Nanobody designs against a bacterial DUF3892 domain-containing protein

A leucine in a loop, directly after a tryptophan, was the most distinctive residue of the site on this bacterial DUF3892 domain-containing protein. Nothing was measured in a laboratory: all structures and outcomes were computed predictions.

Target sequence: MADRPVRQTGKDRDGDITSLADEGQRWSPIPKWRAIQDIENGSHTYYVPWLSGRTEIRVITTATGAKHLRTDRDATTRNNLEDLPNP

Starting nanobody: QVQLQESGGGLVQAGGSLRLSCAASGNTSTIYESGWYRQAPGKEREFVAGILGTLKFYADSVKGRFTISRDNAKNTVYLQMNSLKPEDTAVYYCAARLRTSPDIYWGQGTQVTVSS

The two are predicted to dock like this:
Amino acid sequence: MADRPVRQTGKDRDGDITSLADEGQRWSPIPKWRAIQDIENGSHTYYVPWLSGRTEIRVITTATGAKHLRTDRDATTRNNLEDLPNP
Amino acid sequence: QVQLQESGGGLVQAGGSLRLSCAASGNTSTIYESGWYRQAPGKEREFVAGILGTLKFYADSVKGRFTISRDNAKNTVYLQMNSLKPEDTAVYYCAARLRTSPDIYWGQGTQVTVSS
Repeated sequence: MADRPVRQTGKDRDGDITSLADEGQRWSPIPKWRAIQDIENGSHTYYVPWLSGRTEIRVITTATGAKHLRTDRDATTRNNLEDLPNP
Repeated sequence: QVQLQESGGGLVQAGGSLRLSCAASGNTSTIYESGWYRQAPGKEREFVAGILGTLKFYADSVKGRFTISRDNAKNTVYLQMNSLKPEDTAVYYCAARLRTSPDIYWGQGTQVTVSS
């Protein structure tokens, strides 16, 4: 039910998102698979607070069925979760 | 704690240019986005430009005229304002979002006045 601001992301060596975080929060850090479950079952929402406003974090399912987290700040194709600092 | 100090404001003729600076001090490693807002008389404070790493973002009203940049060695963010118009007249505020706080951190503001 909580609307969770995300200010850090964990990444693997390829730069793929592995976790969401907001330093100091009890829920933080959370692994990618749990954040996906929260979003898909409606338990929690996740967003990134920017200076220009907020963007929602969404689940994307690839053609092979793999699931990933994504947020887009403008009309680009870049996944802006990659731009957040590491925990 | 992060402190932001703007400089470079002033009076300029329409069509002219001005560069604003914002020096950050304190726990500057906690900043993940820096940028600029402005507030014209009788209007709400509005986003102007933001920078996160190498990524730059602009309000539609300033795209192509303003350029945001950062000098990491000086912990300073710049706003280069070209082709200035009277409607750009406002108090310009440096702003930062920190990884450790929900609040936007603000500088004191610097006046920019564009005369016709």

Numbering was sequential along each chain rather than by an antibody scheme. At the start, that leucine, target L51, was surrounded by binder E33, Y37, F47, A95, R97 and I104. Each design was made from, and compared with, the best so far, called the incumbent.

(1) Y32F+L52V+F57M weakened predicted binding relative to the starting nanobody. In CDR1, Y32 had rested against target R7, L84 and P85 and hydrogen-bonded to the backbone of target P49. In CDR2, L52 had contacted target W50 and D83, and F57 target R73. The variant could not be placed reliably, and no single swap could be blamed.

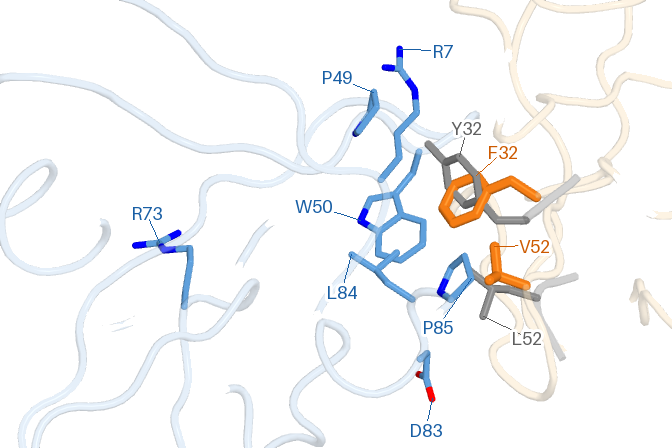
Y32F and L52V near target R7, W50, D83 and P85, with old side chains gray, new ones orange and target residues blue. Here and below, any dashes link polar atoms that lie close in one sampled model; only those that persist from model to model count as bonds in the text.

(2) Under Y32F+E33Y+R99H, the predicted interaction was strongly disfavoured. E33 in CDR1 had formed a salt bridge with target R73, and R99 in CDR3 one with target E23. Tyrosine and a mostly neutral histidine would be poor substitutes in these charge pairs, although the modelled complex was too uncertain to confirm this.

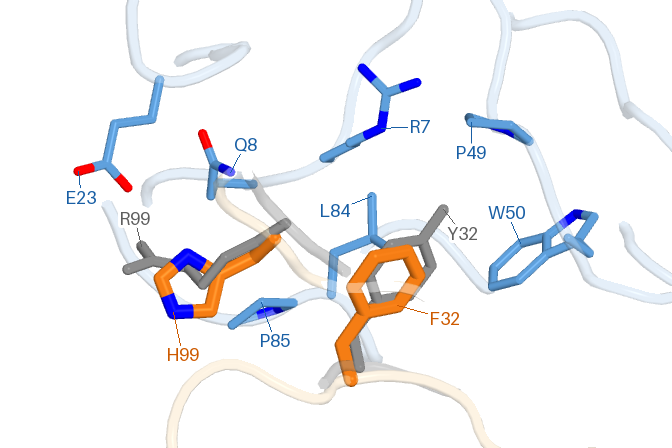
R99H and Y32F near target R7, E23 and P85, with the variant laid onto the earlier design's pose.

(3) Owing to Y32F alone, the modelled complex strengthened greatly, and this design became the incumbent. Removing the hydroxyl cost the hydrogen bond to target P49, but the ring stayed against target R7, L84 and P85 and also reached W50. Binder L98 gained a backbone hydrogen bond to target R7, while binder L52, L55 and R99 each lost some contact. This largely nonpolar pocket apparently suited a plain ring, so the earlier losses probably arose from the accompanying swaps.

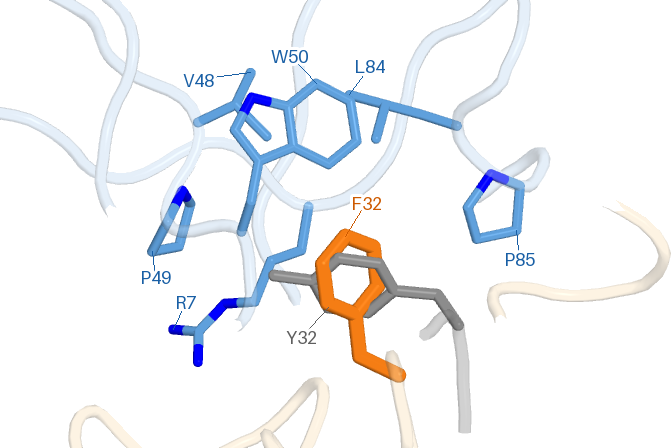
Y32F among target R7, P49, W50, L84 and P85.

(4) Introducing G35L sharply lowered predicted binding. This CDR1 glycine had only grazed target L51, and the variant gave no dependable structure. The absence of a side chain may have left room that the target's leucine needed.

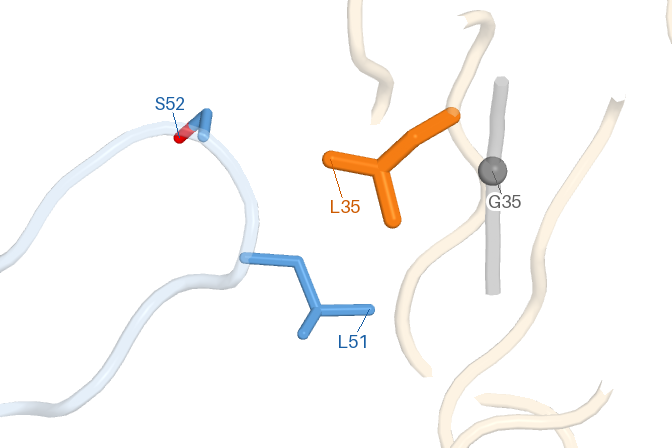
G35L beside target L51 and S52.

(5) Predicted affinity following S34R+L52P+L98D turned out much lower, with no trustworthy binding arrangement. Binder S34 had brushed target L51, L52 had leaned on target W50, and L98 had bonded through its backbone to target R7. Proline could have distorted CDR2 and the new charges could have disturbed CDR1 and CDR3, but these effects were not separable.

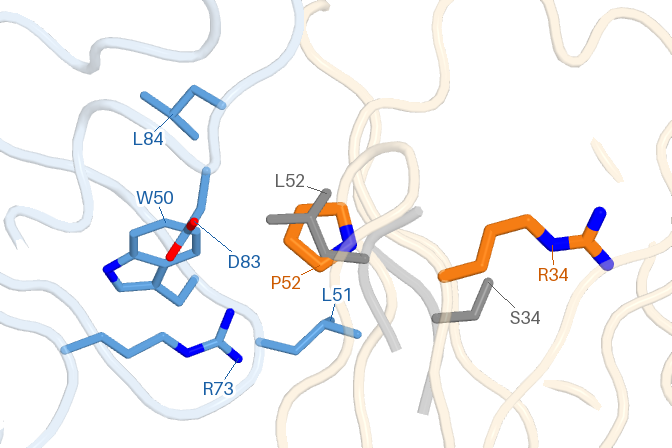
L52P and S34R near target W50, L51 and R73.

(6) With E33D+A96I+S101H, predicted binding weakened relative to the incumbent. D33 still touched target L51 but lost both the hydrogen bond to its backbone and the salt bridge to target R73, suggesting that aspartate was too short. In CDR3, I96 lacked the alanine's faint contact with target L51, while H101 preserved the backbone bond to target R7. Binder F32 also slipped off target W50 and L84, although binder L55 and F57 gained contact with that tryptophan.

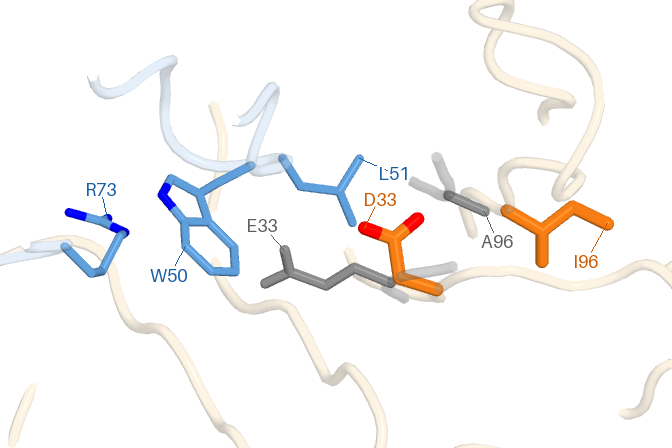
E33D and A96I near target W50, L51 and R73.

(7) Under F32K+F57W+T100V, the interaction was predicted to be heavily disfavoured. Lysine replaced the ring lodged among target R7, W50, L84 and P85, potentially bringing like charges together. The other swaps altered residues that had touched target R73 and E23, respectively. No reliable complex emerged to distinguish these causes.

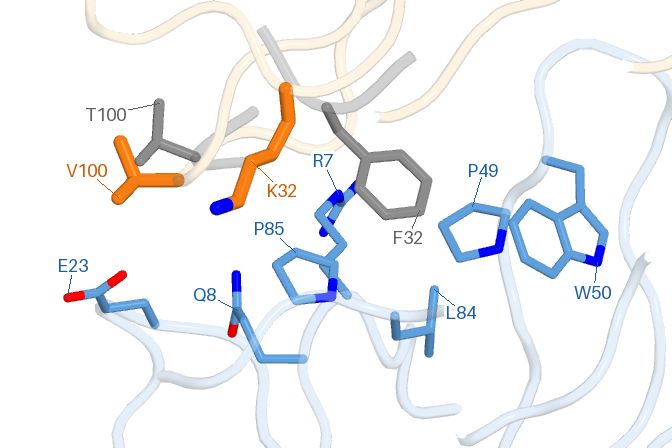
F32K and T100V near target R7, E23, W50 and P85.

(8) Owing to R97D, the computed complex weakened markedly. The CDR3 arginine had lain against target P49, W50 and L51 and hydrogen-bonded to the backbone of P49 and W50. Aspartate only skimmed target R7, P49 and L51, and binder F32 lost contact with target W50 and P85. A short, charged side chain seemed unable to cover this nonpolar stretch.

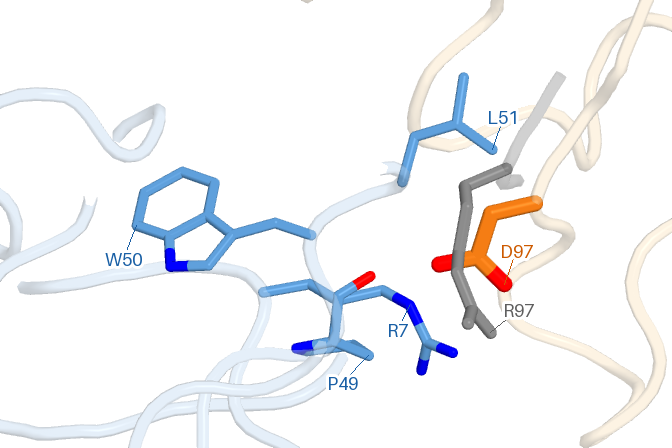
R97D beside target R7, P49, W50 and L51.

(9) Introducing L52K+R97L+R99K lowered predicted binding substantially. Binder K52 left target W50 and made only glancing contact with target D83 and P85. L97 remained against target W50 and L51 without the arginine's hydrogen bonds. K99 made a backbone bond to target R7 but lacked the salt bridge to target E23. Any of these losses could have contributed.

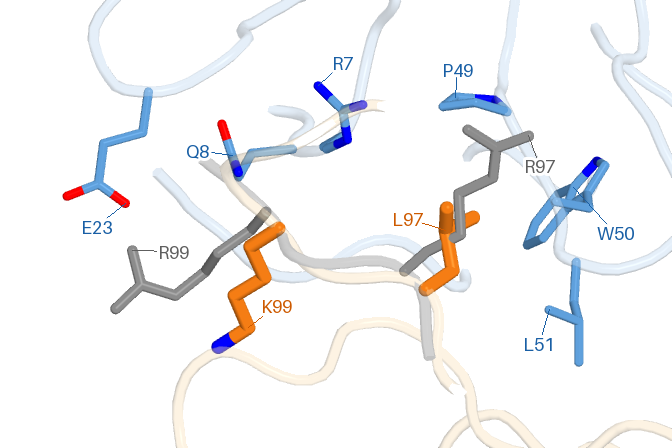
R97L and R99K near target R7, E23, W50 and L51.

(10) Computed affinity following E33Y turned out far lower, and the binder's position became uncertain. Tested alone, this swap could account for the loss in design 2. Glutamate had the reach and charge to bond to the backbone of target L51 while pairing with target R73, a combination that a bulky, neutral ring presumably could not supply.

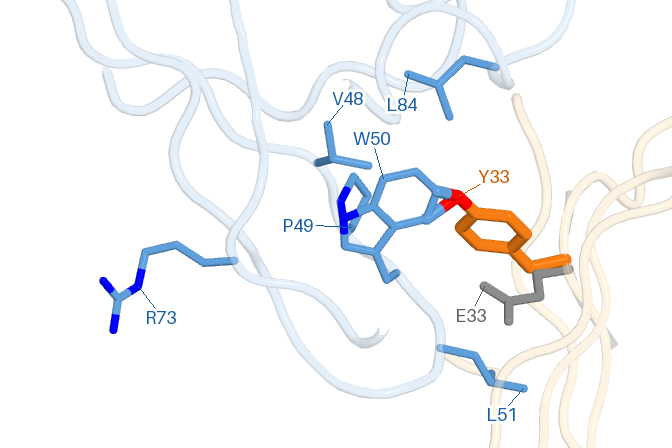
E33Y near target W50, L51 and R73.

(11) L55A improved predicted binding and was carried forward with Y32F in the new incumbent. Like the leucine, this CDR2 alanine touched target D83, which binder F57 now also reached, while binder F32 lost contact with target W50 and P85. Less hydrophobic bulk beside an acidic residue may have helped, but the contacts did not clearly explain the gain.

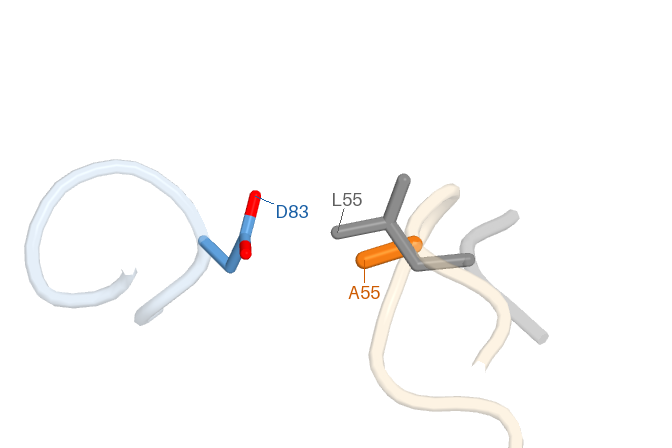
L55A beside target D83.

(12) Under G53L, the predicted interaction was essentially unaffected, and the incumbent stayed. The CDR2 glycine had no consistent contact, whereas leucine reached target P85. This added nonpolar contact brought no evident benefit by itself.

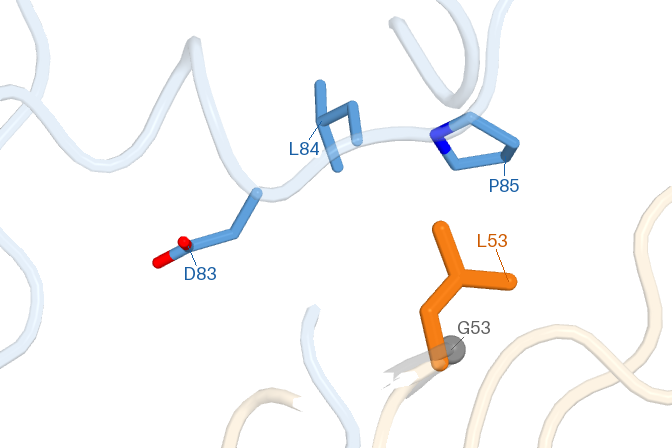
G53L near target D83, L84 and P85.

(13) Owing to F57R, the modelled complex weakened severely. The phenylalanine had rested on target R73 and D83. Arginine instead lay against target W50 and hydrogen-bonded to target S52, and the salt bridge between binder E33 and target R73 disappeared. A positive charge at this position probably disrupted that neighbouring pair.

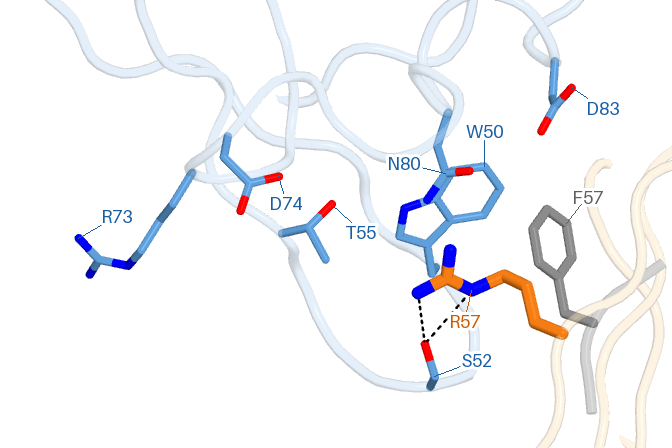
F57R near target W50, S52, R73 and D83.

(14) Introducing G53L+R97L+S101G raised predicted binding, and all three swaps entered the incumbent. Binder L53 reached target P85, L97 gave up the arginine's backbone hydrogen bonds but lay against target W50 and L51, and G101 kept the backbone bond to target R7. Binder F32 regained target P85, R99 formed a backbone bond to target R7, and T100 contacted target E23. G53L had been neutral alone, so the CDR3 swaps or the combination probably mattered. Leucine at 97 evidently could suit this nonpolar surface, which cast suspicion on the lysines in design 9.

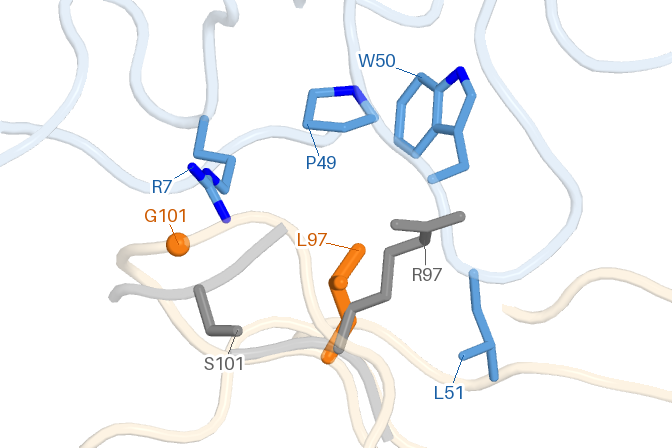
R97L and S101G near target R7, P49, W50 and L51.

(15) Predicted affinity following E33L+L52H+T100K turned out much lower. Binder L33 could not form the glutamate's polar bonds to target L51 and R73. Histidine replaced a leucine nestled against target W50 and L84, and lysine replaced the threonine next to target E23. The variant had no credible pose, so the individual effects remained unknown.

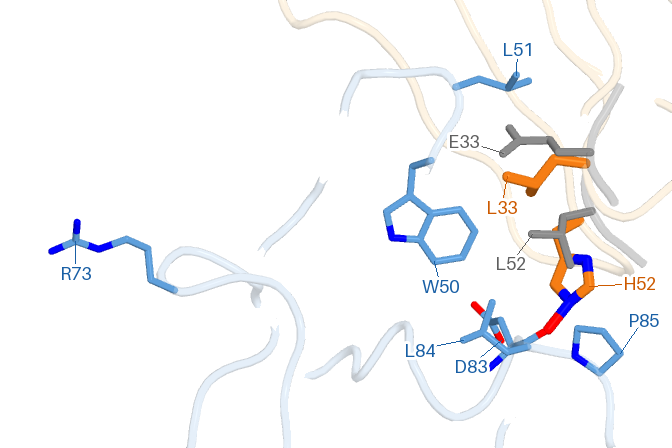
L52H and E33L near target W50, L51, R73 and L84.

(16) With E33L+G35L+G101S, predicted binding fell far below that of the incumbent, again without a well-defined complex. G101S restored a serine that had made the same backbone bond to target R7. The likelier causes lay around target L51, where E33L removed the glutamate's polar bonds and G35L repeated a swap that had been damaging alone.

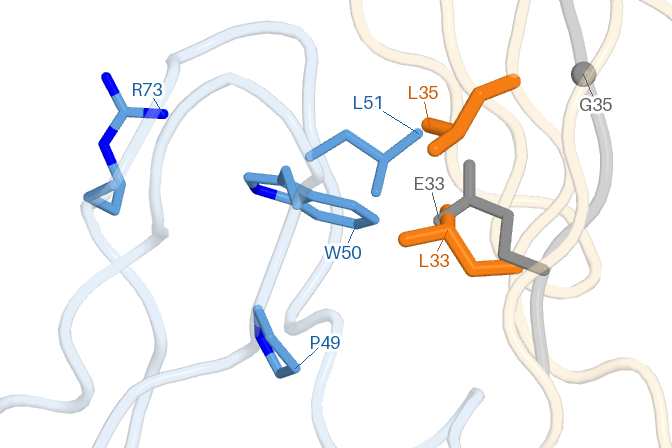
E33L and G35L near target L51 and R73.

(17) Under L52R+F57W+R99K, the modelled interaction was strongly disfavoured. Binder R52 traded packing against target W50 and L84 for a hydrogen bond to the backbone of target D83. W57 stayed on target R73 and D74 and added a hydrogen bond to D74. K99 lost the salt bridge to target E23, and its backbone bond moved from target R7 to Q8. Binder F32 gained target W50 but left R7, and binder L53 and A55 lost their packing. The new hydrogen bonds apparently did not offset these losses.

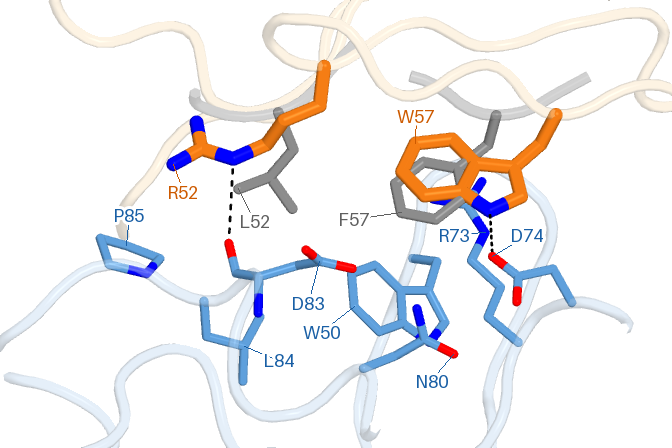
F57W and L52R near target W50, R73, D74, D83 and L84.

Design 14 was the best overall, carrying Y32F+G53L+L55A+R97L+S101G. Its interface was modelled with confidence, and its predicted binding was far better than that of the starting nanobody.

Final nanobody: QVQLQESGGGLVQAGGSLRLSCAASGNTSTIFESGWYRQAPGKEREFVAGILLTAKFYADSVKGRFTISRDNAKNTVYLQMNSLKPEDTAVYYCAALLRTGPDIYWGQGTQVTVSS

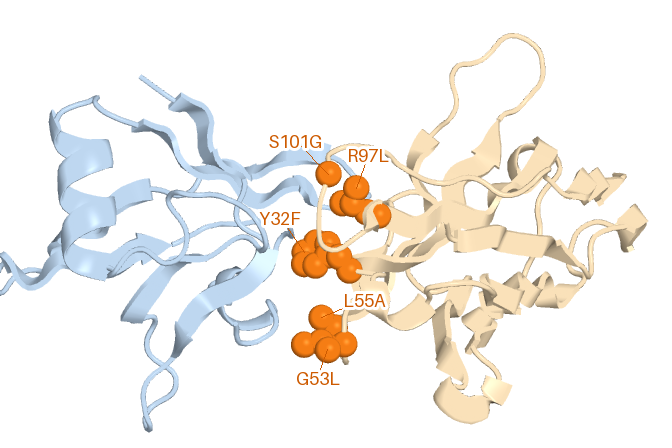
The whole final complex, with the target pale blue, the binder pale orange and side chains that differ from the start as orange spheres.

The predictions favoured a binder that enclosed target L51 with Y37, F47, A95, I104 and a leucine or arginine at 97, while keeping glycine at 35. Of the polar contacts, glutamate at binder 33 had the strongest support, bonding to the target's L51 backbone and R73. Phenylalanine at binder 32 was preferred against target R7, L84 and P85, and alanine at 55 beside target D83. The best design also kept binder L52 on target W50, F57 on target R73 and R99 paired with target E23, with the CDR3 backbone bonded to target R7.

The clearest choices to avoid in the binder were tyrosine at 33, leucine at 35, arginine at 57 and aspartate at 97, each strongly disfavoured alone. Every replacement of binder L52 or R99 also came in a design predicted to bind less well, although always alongside other swaps.